# Edits to a nanobody against bacterial ribosomal protein uS15

The starting design was a 122-residue nanobody modelled against the helices of its target, the bacterial small ribosomal subunit protein uS15. Every structure and binding outcome described here was computed, not measured.

Target sequence: MLTQKAKEKVIEQHKIHETDSGSSEVQVALLSEEILRLISHLKKHPKDFSSKRGLLRQVAKRRTLLAYLKHESPKRYVALAKKLGIKAA

Starting design: QVQLQESGGGLVQPGGSLTLSCAASGYTDPAVVDGWFRQAPGKENEGVAAIYDADGSTTYADSVKGRFTISRDNAKDTVYLRMNSLKPEDTAIYYCASLGYRRKSGIVYMYWGQGTQVTVSS

Predicted starting complex, target first:
């Protein structure tokens, strides 16, 4: 899991406004950092089956939030996808 | 540009079997994980099965373990999901996904298919 300091940095980078710590953008950004951490971890520890299951769970959760955001606000979705470097999928 | 296309969905009776296919084209970077995900109406997206590039190992959701098998044919760039002993609760849109990682930028990239409907009903 991300440290508290790492979480605070991600929240600050993706805020819509000063008090925003729970928006879809922030949640997707936190999930994206955790997914990256798990991928890097699994390259070094490919037999960590608990982390493999965790990766599937986080990917499913991120897809759900991205679909919700795309439905609610296509403009916010496009902006977030560009900021995070998410490709056409 | 990577494209994923699912096929093999349909209507089947409880206890029946289906095999889903996910054909991939246009890869420029190797994937780390290929997987199947599903979403039933009103439910969250659920990871169903995955196959890992590094060691060929597989992982399954508890709800499908023993009934579903993921496999990959590297010669055809195709991933399969063999589904046996299907239950009404397996009814969902099934999506294949390919997950990779671009080392220099640290960007996680994902490609998703458009989905194929599986309906298990008497």
């Amino acid at each position: 899991m991300l440290t508290q300091k790492a979480k605070e940095k991600v929240i600050e980078q993706h805020k819509i406004h000063e008090t925003d710590s729970g928006s879809s953008e922030v949640q997707v950004a936190l999930l994206s950092e955790e997914i990256l951490r798990l991928i890097s971890h699994l390259k070094k520890h490919p037999k960590d089956f608990s982390s493999k299951r965790g990766l599937l769970r986080q990917v499913a959760k991120r897809r759900t939030l991205l679909a919700y955001l795309k439905h609610e606000s296509p403009k916010r979705y496009v902006a977030l996808a560009k900021k995070l470097g998410i490709k056409a999928a | 540009q990577v494209q994923l296309q699912e096929s093999g969905g349909g209507l089947v009776q409880p206890g029946g079997s289906l095999t889903l296919s996910c054909a991939a084209s246009g890869y420029t970077d190797p994937a780390v994980v290929d997987g199947w995900f599903r979403q039933a109406p009103g439910k969250e997206n659920e990871g169903v099965a995955a196959i890992y590039d590094a060691d060929g190992s597989t992982t399954y959701a508890d709800s499908v373990k023993g009934r579903f098998t993921i496999s990959r044919d590297n010669a055809k760039d195709t991933v399969y999901l063999r589904m046996n002993s299907l239950k009404p609760e397996d009814t969902a849109i099934y999506y294949c996904a390919s997950l990779g990682y671009r080392r220099k930028s640290g960007i996680v990239y994902m490609y998703w298919g458009q989905g194929t409907q599986v309906t298990v009903s008497s």

Numbering is sequential along each chain, without an antibody scheme. The binder's CDR3 lay across target I35, L36, I39 and L55, its framework residues F37 and W112 met the stretch from target L56 to R63, and its CDR2 surrounded target K52. Each mutant was made from, and compared with, the working design, meaning the best so far.

## Y52->F and Y109->F

Binder Y52, in CDR2, lay against target K52 and hydrogen-bonded to its backbone, while Y109, in CDR3, had no lasting contact. The pair was predicted to enhance affinity, and the mutant became the working design.

F52 gave up the hydrogen bond but touched target L42 and L55 as well as K52. F109 stayed out of contact. Removing the hydroxyl may have let ring 52 settle against the leucines, although neither edit was tested alone.

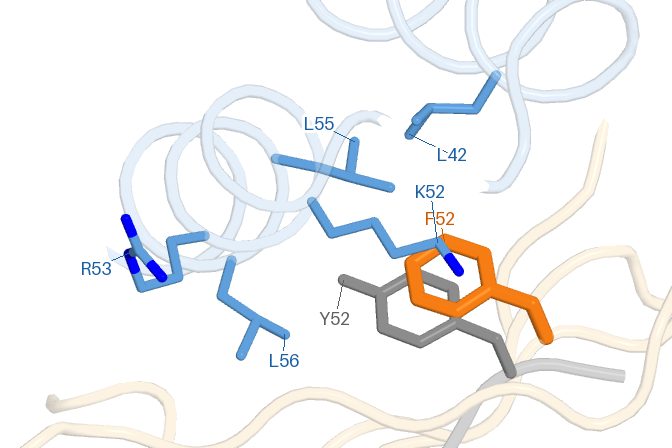
Y52->F beside target L42, K52 and L55, with the old side chain gray, the new one orange and target residues blue. Only one of the repeated predictions is pictured each time, with dashes for its possible hydrogen bonds; the description keeps to bonds found in a majority of the models.

## S57->W, Y101->W and G106->F

Binder S57 hydrogen-bonded to target K52, Y101 rested on target L36 and I39, and G106 grazed L36. The predicted consequence was much weaker binding, and the edits were dropped.

The mutant could not be placed reliably, so its contacts were unknown. The larger rings may have crowded the interface, and tryptophan could not reproduce the serine hydroxyl.

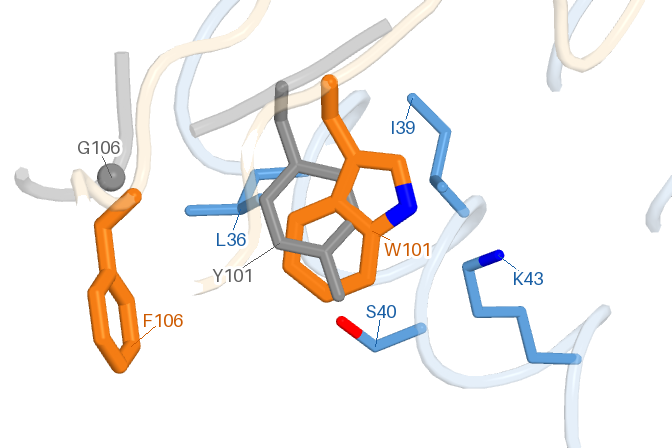
Y101->W and G106->F near target L36, I39 and K43.

## L99->D and V108->H

In CDR3, L99 touched target I35, I39 and L55, and V108 touched I35 and L36. This mutant had lower predicted affinity and was set aside.

No dependable binding geometry emerged. A carboxylate and a polar ring probably suited this hydrocarbon surface poorly, since burying such groups costs them their hydrogen bonds to water.

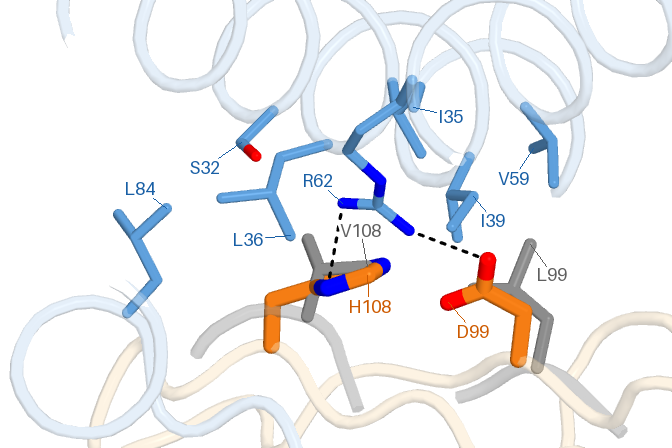
L99->D and V108->H among target I35, L36 and I39.

## F52->L and Y101->N

Binder F52 contacted target L42, K52 and L55, and Y101 contacted target L36 and I39. Under these edits, predicted affinity held steady, and the working design was unchanged.

L52 kept target L42 and K52 and exchanged L55 for P46. N101 stayed on L36 and hydrogen-bonded to target K43. Neither ring appeared essential, though opposing effects could have cancelled.

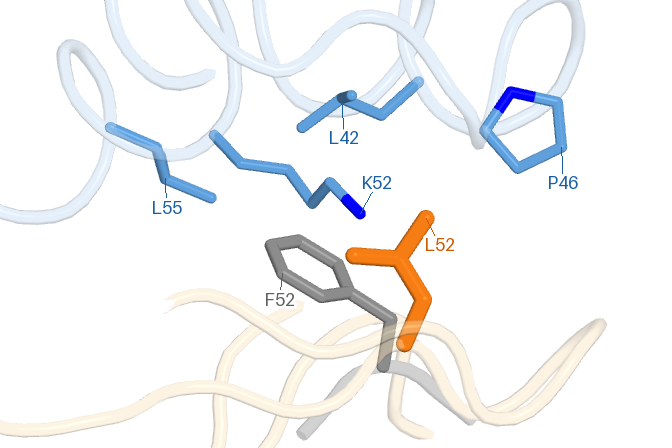
F52->L with target L42, P46, K52 and L55.

## V33->Y

Binder V33, in CDR1, only brushed target L55. With tyrosine in its place, predicted affinity fell, and valine was retained.

The model gave no trustworthy placement. Because this edit stood alone, the loss belonged to the tyrosine, which was perhaps too large for the space.

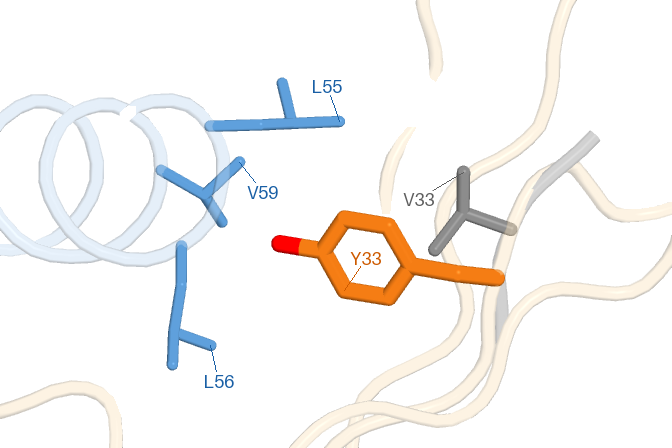
V33->Y near target L55, L56 and V59.

## I107->R

Binder I107, in CDR3, sat against G85, in a loop near the target's C-terminus. The edit was predicted to enhance affinity greatly and was carried forward.

R107 hydrogen-bonded to the backbone of target K83. Nearby, binder M110 gained target I35, while L99 lost I39 and L55 and V108 lost L36. These shifts suggested that CDR3 had resettled, so the benefit may have come from removing the branched isoleucine rather than from the new bond.

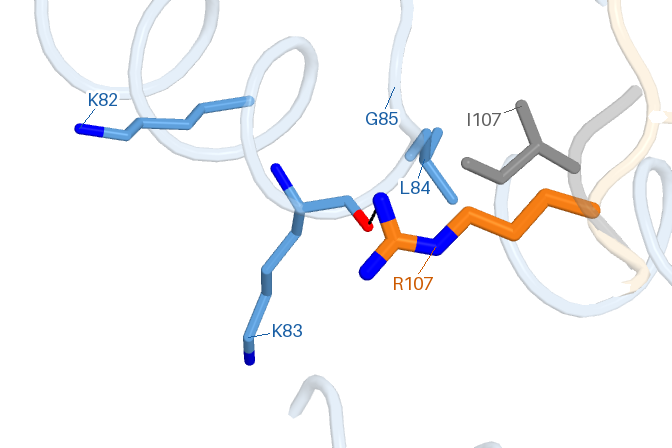
I107->R beside target K83, L84 and G85.

## V32->A and D34->M

In CDR1, V32 leaned on target I39, and D34 made no persistent contact. The modelled consequence was stronger binding, and both edits joined the working design.

A32 only skimmed I39, and M34 stayed clear of the target. Binder L99 regained I39, and D55 reached target P46. The edited residues' own contacts did not explain the gain, which may have been indirect.

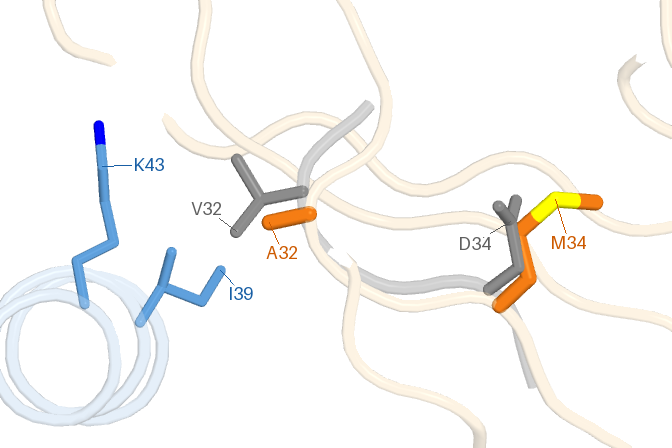
V32->A and D34->M with target I39 and K43.

## Y101->S, R103->E and M110->I

Binder Y101 touched target L36 and hydrogen-bonded to K43, R103 had no stable partner, and M110 touched target I35, V59 and R62. Together the edits raised predicted affinity, and all were kept.

S101 made only slight contact with L36 and K43, E103 remained free, and I110 held V59 and R62. The salt bridge from binder D55 to target K52 disappeared. Added contact thus did not account for the result. Reversing the charge at 103 may have suited this basic target, but no edit could be credited individually.

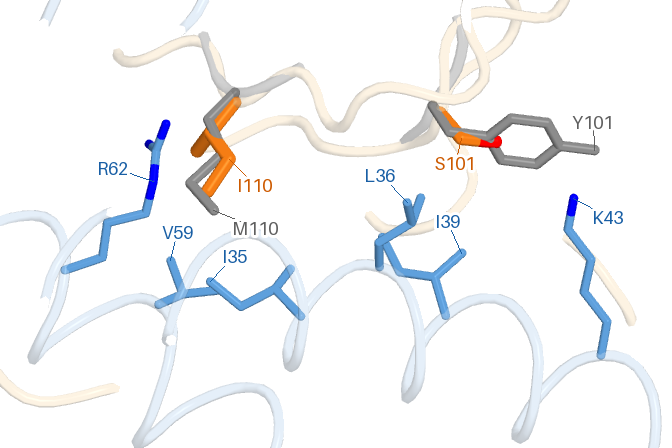
M110->I and Y101->S with target L36, K43, V59 and R62.

## G106->L and R107->P

Binder G106 lightly touched target L36, and R107 bonded to the backbone of target K83. Under these edits, predicted affinity went down, and neither was adopted.

L106 rested on L36, but P107 lost contact, and binder L99 and I110 let go of target I39 and R62, respectively. Replacing a flexible glycine and adding a rigid proline may have distorted the loop.

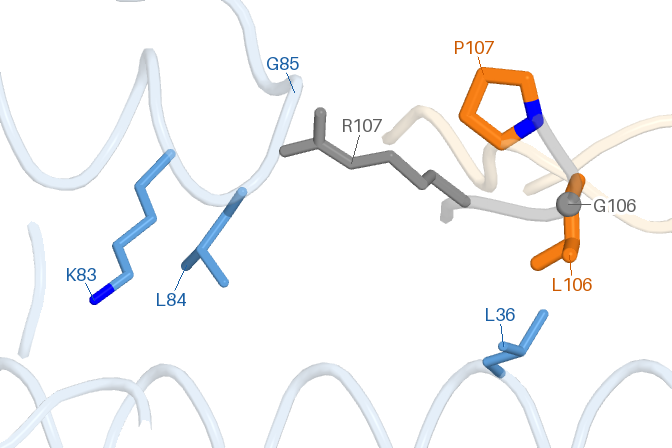
G106->L and R107->P near target L36, K83 and G85.

## R107->V and I110->L

Binder R107 held the target K83 backbone, and I110 lay against target V59 and R62. With both replaced, predicted affinity fell, so the working design stood.

V107 merely grazed target L84, and L110 kept only V59. Valine branches close to the backbone, like the original isoleucine at 107, and may have shared its drawback. Leucine's different shape at 110 could also have contributed.

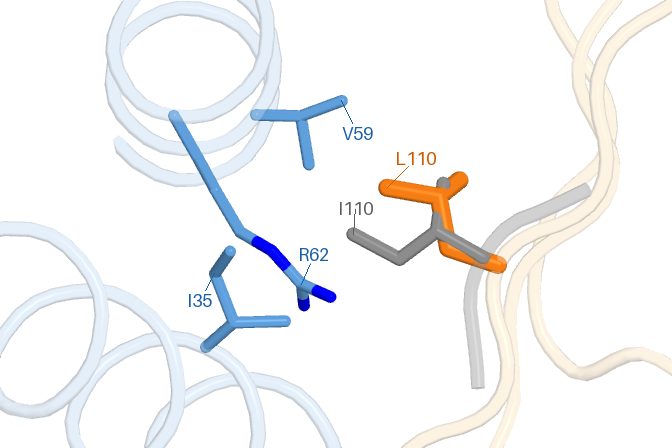
I110->L beside target I35, V59 and R62.

## L99->V

Binder L99 spanned target I39 and L55. The edit was predicted to be affinity-neutral and was not kept.

V99 contacted target V59 instead, while binder A32 closed on I39. The nonpolar patch seemed broad enough to offer a shorter hydrocarbon side chain another resting place.

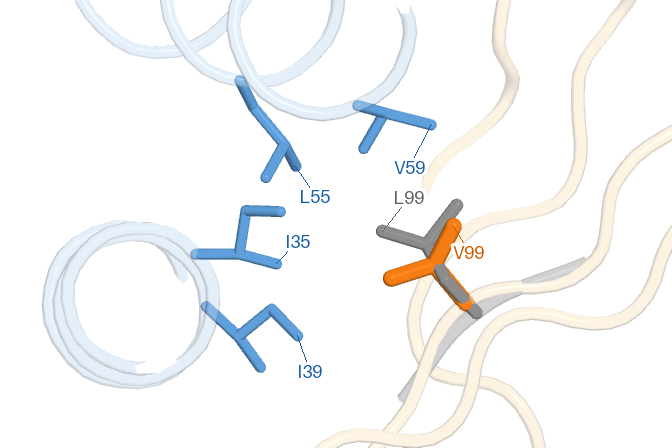
L99->V among target I39, L55 and V59.

## F52->D and V108->A

Binder F52 touched target L42, K52 and L55, and V108 touched target S32 and L36. Predicted binding was preserved, and the working design stayed as it was.

D52 left the leucines, met target P46 and formed a salt bridge with target K52, while binder V33 picked up L55. A108 only brushed target L84 and G85. Charge pairing may have offset the lost nonpolar contact.

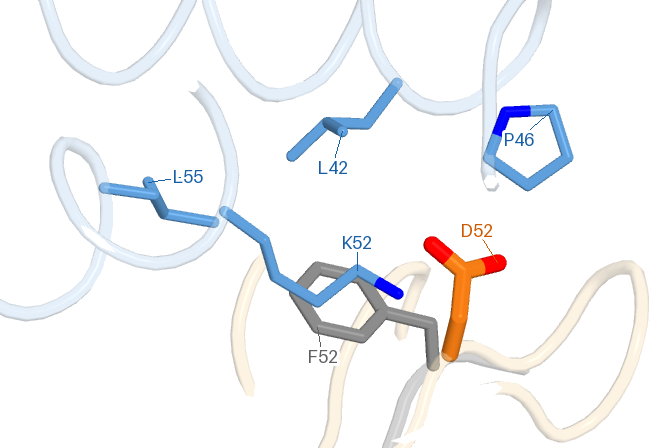
F52->D with target L42, P46, K52 and L55.

## R107->A

Binder R107 supplied the hydrogen bond to the target K83 backbone. The alanine mutant had about the same predicted affinity, and arginine remained in place.

A107 made just a glancing contact with target L36. The hydrogen bond therefore looked dispensable, supporting the inference that the earlier gain came mainly from removing isoleucine.

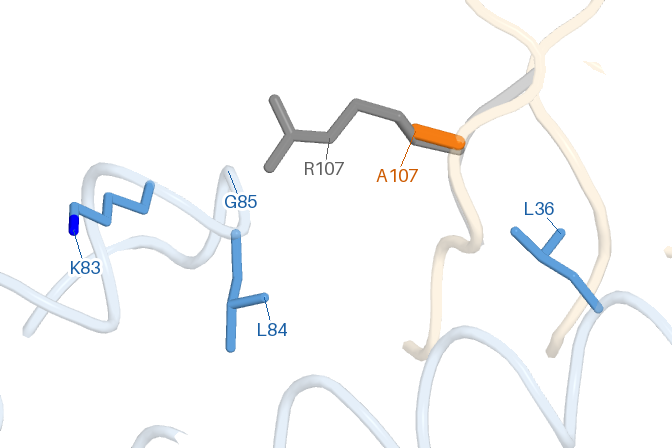
R107->A near target L36, K83 and G85.

## S57->R and V108->R

Binder S57 hydrogen-bonded to target K52, and V108 sat on target S32 and L36. Under these edits, predicted affinity dropped sharply, and the mutant was discarded.

R57 touched target F49 but lay close to K47, and R108 approached target K43. Binder L99 lost target I39, and I110 lost V59 and R62. Repulsion between the arginines and lysines probably helped pull CDR3 off its patch.

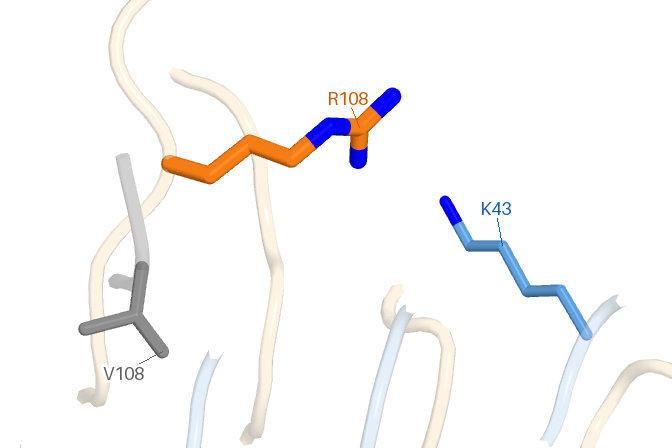
V108->R near target K43, with the old binder overlaid on the new pose.

## D55->I and R107->I

Binder D55, in CDR2, rested on target P46, and R107 bonded to the target K83 backbone. These edits lowered predicted affinity and were not carried forward.

I55 touched P46 and target K47, while I107 only grazed target L84. A new salt bridge from binder E103 to target K43 was not enough to compensate. The result fitted the earlier disadvantage of isoleucine at 107, though removing an acid near lysines may also have mattered.

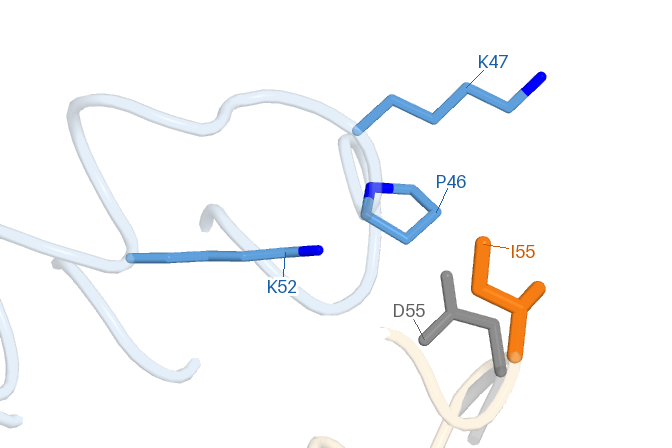
D55->I beside target P46, K47 and K52.

## A54->R

Binder A54, in CDR2, had no consistent contact with the target. The edit was predicted to be affinity-neutral, and alanine was kept.

R54 hydrogen-bonded to the backbone of target K43. An exposed bond of this kind competes with water and may have added little.

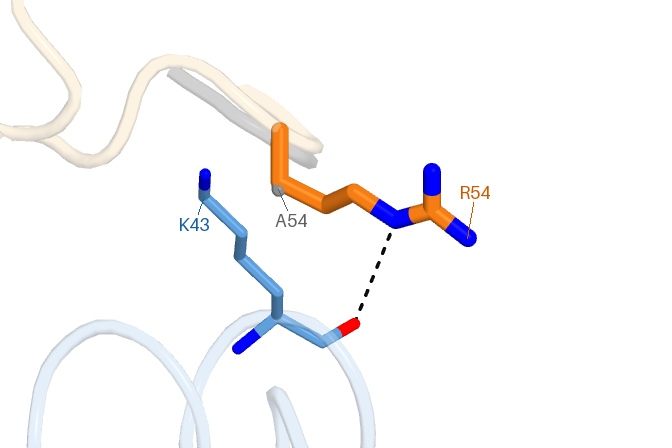
A54->R beside target K43.

## The final design

The best design overall carried V32->A, D34->M, Y52->F, Y101->S, R103->E, I107->R, Y109->F and M110->I. Its interface was modelled with confidence, and its predicted binding was far better than that of the starting design.

Final sequence: QVQLQESGGGLVQPGGSLTLSCAASGYTDPAAVMGWFRQAPGKENEGVAAIFDADGSTTYADSVKGRFTISRDNAKDTVYLRMNSLKPEDTAIYYCASLGSREKSGRVFIYWGQGTQVTVSS

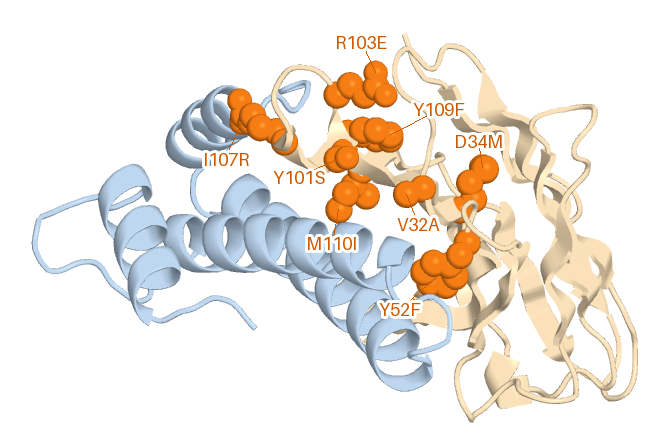
The final complex, with the target pale blue, the binder pale orange and side chains that differ from the start as orange spheres.

## What the target wants from a binder

The predictions favored nonpolar cover over the target's helices. Binder L99 covered target I39 and L55, V108 covered S32 and L36, and I110 covered V59 and R62. Modest aliphatic side chains suited these sites, with valine tolerated at 99 and alanine, in a paired edit, at 108. Binder F37, A50, Y95 and W112 covered target L56 to R63 but were never varied.

Around target K52, the favored design used binder F52 and a small hydrogen-bonding S57, although leucine or aspartate at 52 was tolerated in paired edits. Binder D62 formed a salt bridge with target R53. At binder 107, arginine and alanine fared similarly, whereas isoleucine was disfavored, as were mutants containing valine or proline there.

The predictions argued against tyrosine at binder 33. From combined edits, and so less certainly, they also argued against added bulk at 57, 101 and 106, aspartate at 99 with histidine at 108, and arginines at 57 and 108, where they approached the target's lysines.